Student: What is the target?

Tutor: A SAM-dependent methyltransferase from a Flavobacteriales bacterium, or possibly one domain of it.

Student: Its sequence is MNTLIHFSQYICYYLTARNKHGIHSPFVFQLLTEVIQTKRFYYNRSEKHSALTSRLLSHFKPKSIVEIGNYNLSEKSMIYHQNFQNIKEDLIDFIYIQKATPETLNKALKYMHNDSVLMLNNIHQTKEEWKFLQNHSKLNVSINLFYIGLIFLREQQEEQHFTIRF

The 77-residue minibinder starts as DDDEFDEEFDRLFAAPEELREDFEEGADEVHERTKGMSPEDARAEARKAAVAFLRAHADKLGDPALFDLLVRAVFGQ

Backbone model:
Amino acid sequence: MNTLIHFSQYICYYLTARNKHGIHSPFVFQLLTEVIQTKRFYYNRSEKHSALTSRLLSHFKPKSIVEIGNYNLSEKSMIYHQNFQNIKEDLIDFIYIQKATPETLNKALKYMHNDSVLMLNNIHQTKEEWKFLQNHSKLNVSINLFYIGLIFLREQQEEQHFTIRF
Amino acid sequence: DDDEFDEEFDRLFAAPEELREDFEEGADEVHERTKGMSPEDARAEARKAAVAFLRAHADKLGDPALFDLLVRAVFGQ
Repeated sequence: MNTLIHFSQYICYYLTARNKHGIHSPFVFQLLTEVIQTKRFYYNRSEKHSALTSRLLSHFKPKSIVEIGNYNLSEKSMIYHQNFQNIKEDLIDFIYIQKATPETLNKALKYMHNDSVLMLNNIHQTKEEWKFLQNHSKLNVSINLFYIGLIFLREQQEEQHFTIRF
Repeated sequence: DDDEFDEEFDRLFAAPEELREDFEEGADEVHERTKGMSPEDARAEARKAAVAFLRAHADKLGDPALFDLLVRAVFGQ
């Protein structure tokens, strides 16, 4: 039963997902062409998602990271947290959540600034949380890649929600 | 962790590599004909296209009894 639901979700996603064509946001278009879409072959999804994360880090060059539910992003040159406890920084540049909950999303939103990246894994399993983010009045850009979602404030940008072939 | 659509596709269909190519071509066609539609209309068109794909390849399902369940799941999306 979960198998049938997963397959039906993916089919409907893929049939509505767009390439870079018709994307009128310069920010989103650049992100798609330089970071998200690649012609590189990957042996499995874990490798593909790790490579995307690496490309995102290279592109945005965050100075501070919160990583919830995983431990893959620690680097010497970055301020790194594995939870939202005892964070000394007022705001965080890059927030990764392996599987969102209402609690972790509410905490993440408190630490985001206009240029923060919120990266969510397993958004196909957390549809209510994803919908909450897309309907949030302060979050103007969302990019749905089926398993991974990207969320940005982007106050200067018109509210736009993208489903992109990945 | 590695619960992937590709494994699901392989489990559901005989000869999945050829079917994936057909699916990709169908997806491009749906994208082209939905370019100017509202998101709601595009989504309805995608559901119809998903059912059409399943119907065209129903004889290639590993378990043909799954056809009605898959169609029902698509309409739940």

Where does it sit?

Tutor: Mainly along the target's N-terminal helix, against L4, F7, I11, Y14 and L15. All structures and binding effects here are computed, not measured, and could be mistaken.

Student: Binder A42 grazes target T16, and L61 makes no consistent contact, both in helix 2. Is A42I/L61F predicted to be harmful or helpful?

Tutor: Harmful, apparently. No reliable complex emerges. Both side chains grow, so crowding is possible.

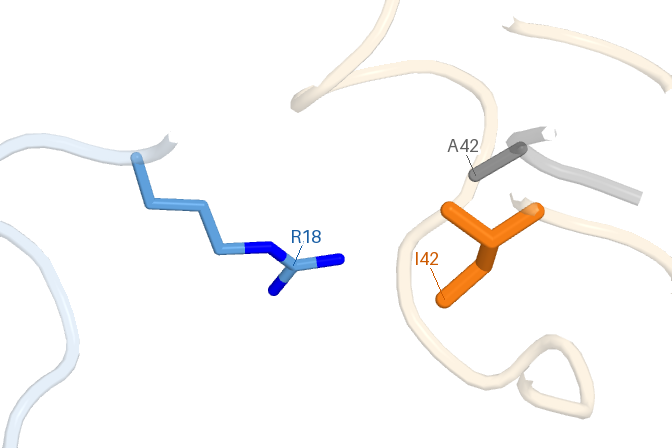
A42I near target R18, with the old side chain gray, the new one orange and target residues blue. The close-ups each come from a single predicted structure, whose polar contacts are dashed; the text goes by what most predictions agree on, which may be fewer bonds.

Student: In binder helix 1, F5 touches target F7 and Y10, and A27 touches Y14 and L15. Should F5Q/A27T be considered a gain-of-binding variant?

Tutor: No, it is predicted to lose binding, and its placement is uncertain. Glutamine gives up aromatic packing, while branched threonine suits helices less than alanine.

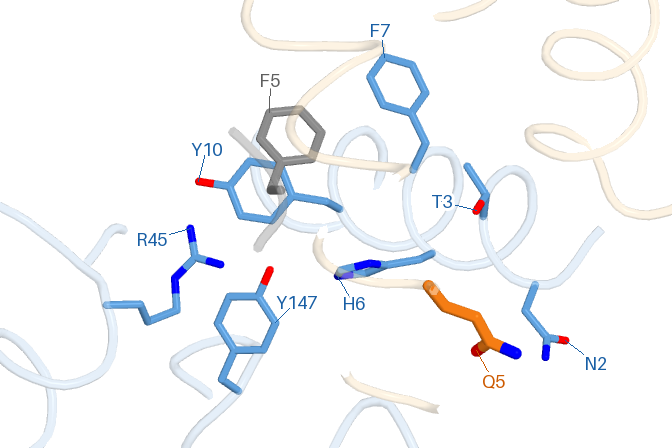
F5Q laid onto the earlier pose, near target F7 and Y10.

Student: Binder D1, at the terminus, has no regular contact, and A46 in helix 2 brushes target L15 and T16. Will D1T/A46M engage the target more strongly?

Tutor: No, less strongly by prediction, with no dependable pose. The slight original contacts explain little.

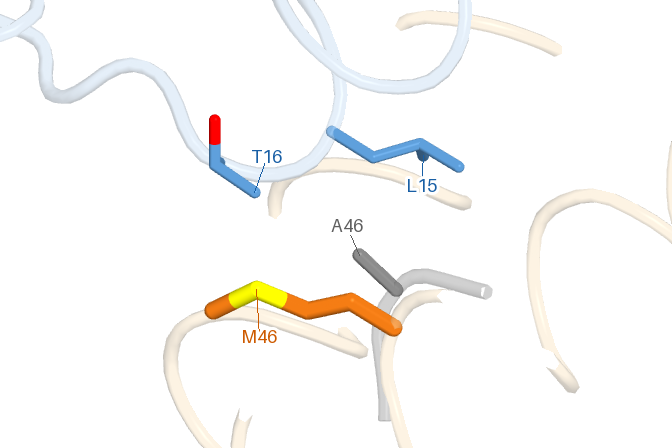
A46M beside target L15 and T16.

Student: Binder H31 in helix 1 rests against target R18, while F67 in helix 3 has no lasting contact. Is H31D/F67A likely to gain or lose affinity?

Tutor: Likely to lose it, and the docking is unclear. Aspartate could suit a neighboring arginine, but removing phenylalanine may undermine the binder's fold.

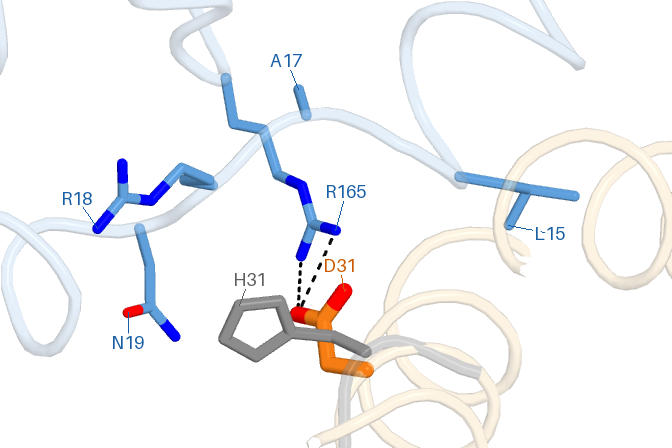
H31D near target R18 and R165.

Student: Binder A46 skims target L15 and T16, and A50, a turn along, skims I11 and L15. Does A46S/A50E weaken binding?

Tutor: Yes, it is predicted to, leaving no trustworthy pose. Polar groups may be costly beside these hydrophobic residues.

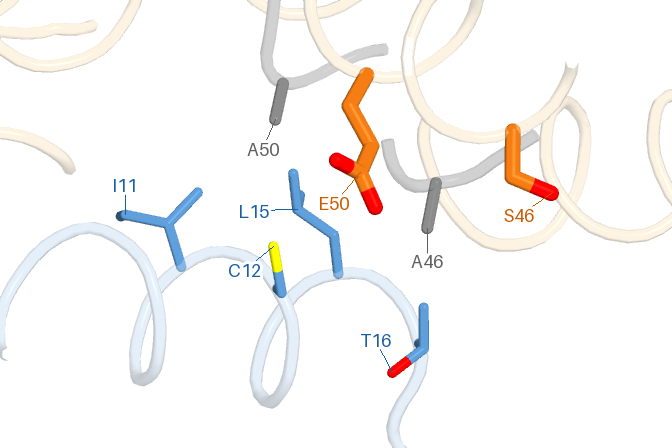
A46S/A50E facing target I11, C12, L15 and T16.

Student: Binder E24 in helix 1 hydrogen-bonds to target Y14, and L70 in helix 3 contacts L4 and F7. Does E24K/L70R outperform the running best?

Tutor: No, it underperforms in the prediction and finds no convincing placement. Lysine cannot accept that hydrogen bond, and arginine brings charge to a greasy patch, so either could hurt.

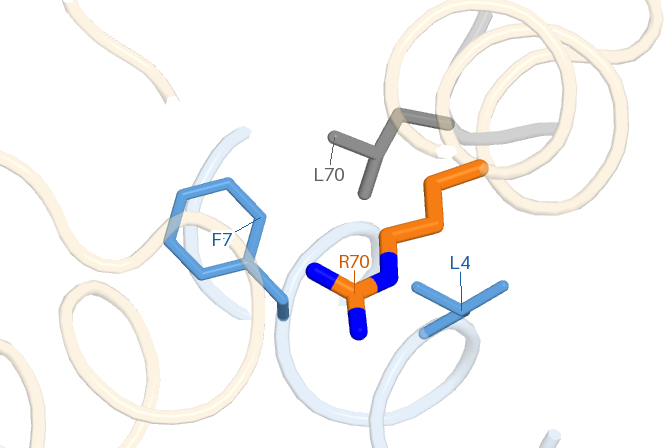
L70R laid onto the earlier pose, beside target L4 and F7.

Student: Binder L12 in helix 1 meets target F7, and A46 lightly touches L15 and T16. Is L12M/A46Y harmful or helpful?

Tutor: Harmful, the prediction suggests, with the complex unresolved. Serine, methionine and tyrosine at 46 all accompany losses, hinting that alanine fits best, though none is tested alone.

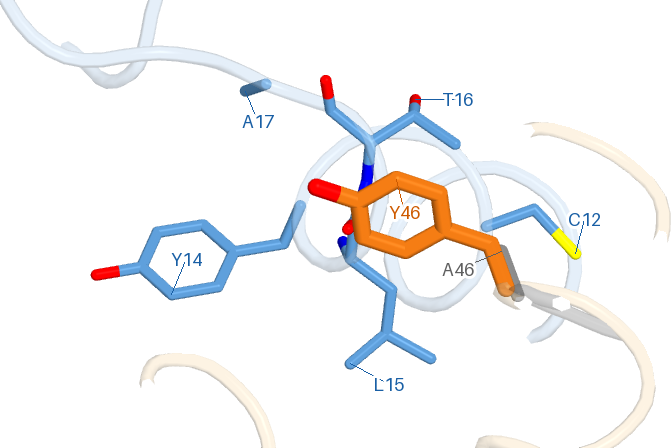
A46Y laid onto the earlier pose, near target C12, L15 and T16.

Student: In binder helix 1, D6 has no stable contact, and F23 lies against target I11, Y14 and L15. Should D6S/F23L count as a gain-of-binding variant?

Tutor: Yes, it gains predicted binding and becomes the running best. L23 keeps all three partners, and S6 reaches target R45. The binder repositions, its F5 gaining target T3, H6 and Y147 while helix 3 loses contact with S8. The smaller leucine may allow a better seating, though serine could contribute.

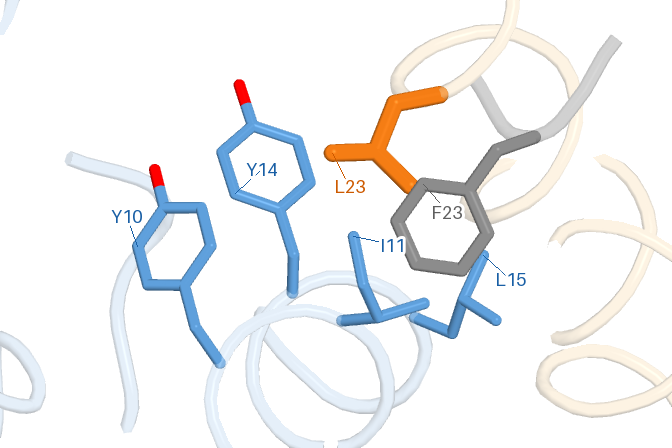
F23L among target Y10, I11, Y14 and L15.

Student: Binder F9 in helix 1 contacts target F7 and Y10, and L66 in helix 3 contacts L4. Will F9Y/L66F engage the target more strongly?

Tutor: No, about as strongly in the model, so neither is kept. Y9 touches target Y10, N44, R45 and Y147 and hydrogen-bonds to K48, while F66 stays on L4. Losses elsewhere, including binder F13 against target F7, may offset this.

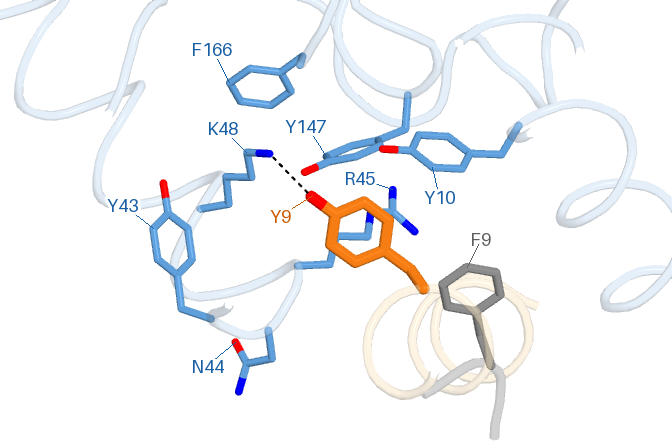
F9Y near target Y10, R45, K48 and Y147, with the old binder laid onto the new pose.

Student: Binder E8 in helix 1 touches target T3, A50 now meets C12, and V74 in helix 3 grazes S8. Is E8R/A50N/V74A likely to gain or lose affinity?

Tutor: Likely to lose a great deal, with no credible pose. As with glutamate, a larger polar residue at 50 may fit poorly, but the other substitutions cloud this.

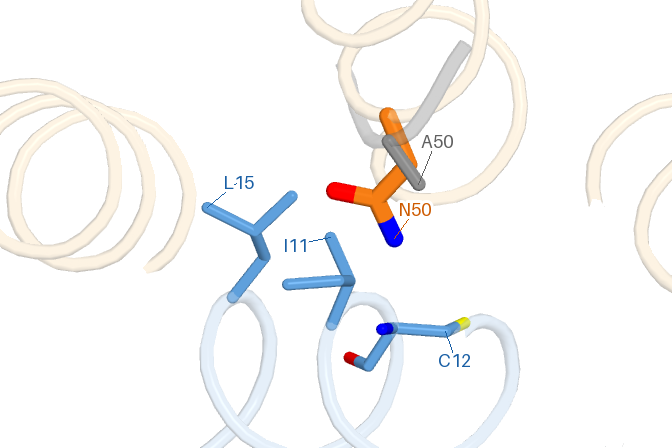
A50N laid onto the earlier pose, near target I11, C12 and L15.

Student: Binder E8 touches target T3, R20 in helix 1 sits near the similarly charged K48, and L69 in helix 3 touches M1. Does E8L/R20K/L69R weaken binding?

Tutor: No, it is predicted to strengthen it, and all three carry forward. L8 meets target F7, R69 lies against L4, and K20 brushes F41. Added hydrophobic contact or eased repulsion could explain it, although lysine is still positive.

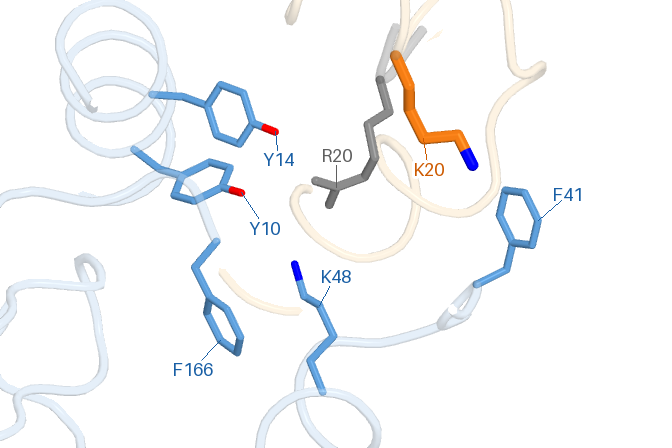
R20K near target Y10, F41 and K48.

Student: Neither binder D1 nor P16, in helix 1, contacts the target consistently. Does D1N/P16L outperform the running best?

Tutor: Yes, it is predicted to, and takes its place. N1 remains unengaged, but L16 nestles against target F7, Y10 and I11. The binder moves, bringing its F13 onto target Y42 and Y43. Leucine plausibly helps by covering hydrophobic surface and restoring the backbone hydrogen-bond donor proline lacks, though it is not tested alone.

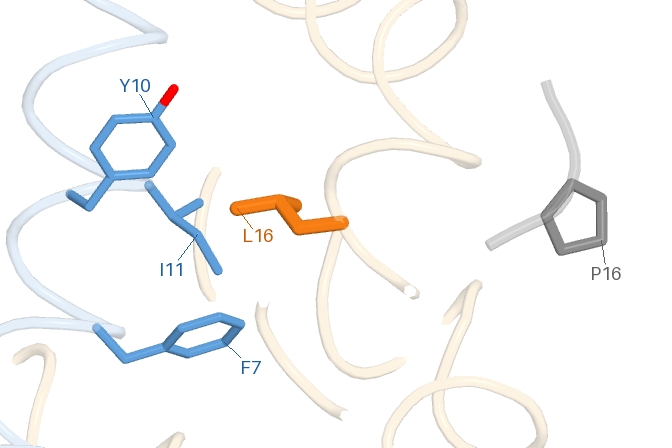
P16L against target F7, Y10 and I11, with the old binder laid onto the new pose.

Student: Binder F9 now touches target T3, L16 covers F7, Y10 and I11, and L23 meets Y14 and L15. Is F9L/L16Y/L23F harmful or helpful?

Tutor: Very harmful, apparently, with no reliable arrangement predicted. Aromatic rings may be too bulky where the leucines fit, and shrinking F9 could also matter.

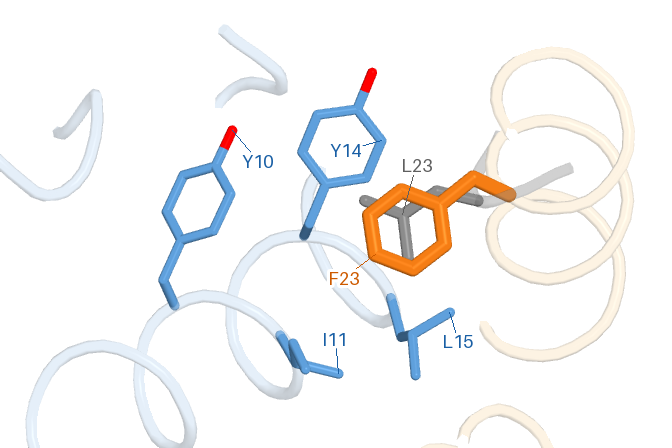
L23F beside target Y10, I11, Y14 and L15.

Student: In binder helix 1, F9 touches target T3, E17 touches F41 and forms a salt bridge with K48, and A27 meets Y14, L15 and R165. Should F9Y/E17W/A27Q count as a gain-of-binding variant?

Tutor: No, it loses predicted binding heavily. Y9 hydrogen-bonds to target Y147, and Q27 to R165 and the backbone of Y14 and A17. But W17 keeps F41 without the salt bridge, and binder F13 loses target Y42, N44 and R45 while gaining F7 and Y10. Those losses may outweigh the new bonds.

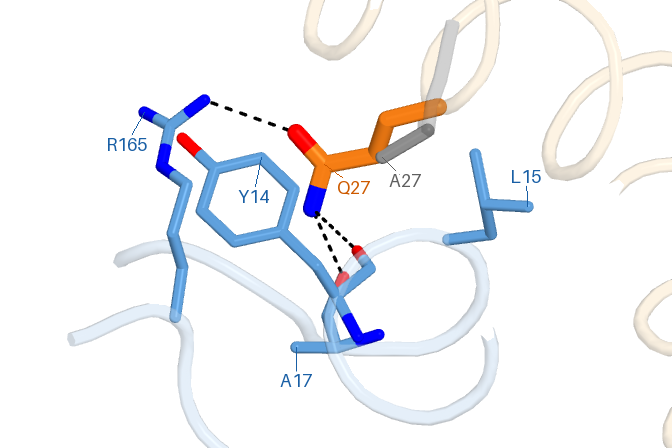
A27Q near target Y14, L15, A17 and R165.

Student: Binder E18 in helix 1 leans on target F41, and R69 on M1 and L4. Will E18R/R69E engage the target more strongly?

Tutor: No, predicted binding is about the same, and neither is adopted. R18 keeps target F41 and E69 keeps L4, while binder F53 loses target I11. These positions probably use their carbon chains more than their charges, unless the reversals cancel.

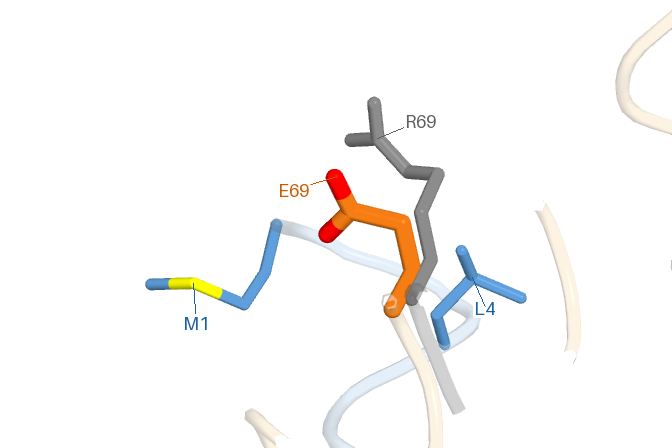
R69E beside target M1 and L4.

Student: Which design is best overall?

Tutor: The one carrying D1N/D6S/E8L/P16L/R20K/F23L/L69R, with a confidently modelled interface and far better predicted binding than the start: NDDEFSELFDRLFAALEELKEDLEEGADEVHERTKGMSPEDARAEARKAAVAFLRAHADKLGDPALFDRLVRAVFGQ

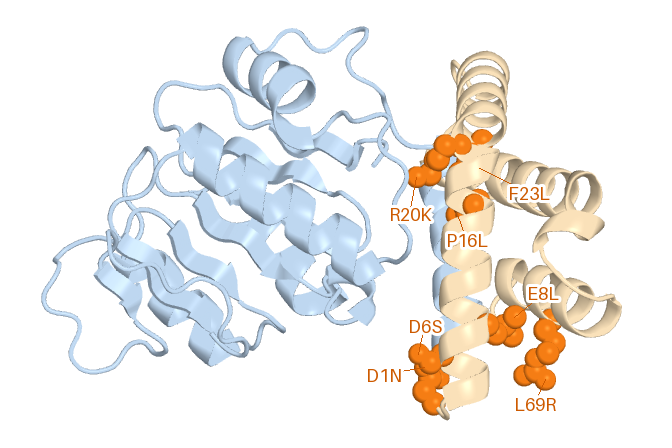
The final complex, with the target pale blue, the binder pale orange and side chains that differ from the start as orange spheres.

Student: What does this target want from a binder?

Tutor: The predictions favor hydrophobic cover along its N-terminal helix: binder L16 over target F7, Y10 and I11, L23 and a small A27 against Y14 and L15, and L66 and L70 on L4. Nearby, they favor aromatic binder F13 against target Y42 through R45, with acidic residues at the edges, binder E17 pairing with target K48, and E24 and D28 with R165. Binder positions 18 and 69 seem to accept either charge.

They disfavor proline at binder position 16, larger rings at 16 and 23, charge at 70, replacing the alanines at 46 and 50, and trading the E17 salt bridge for extra hydrogen bonds. Because the substitutions come in groups, each of these remains an inference.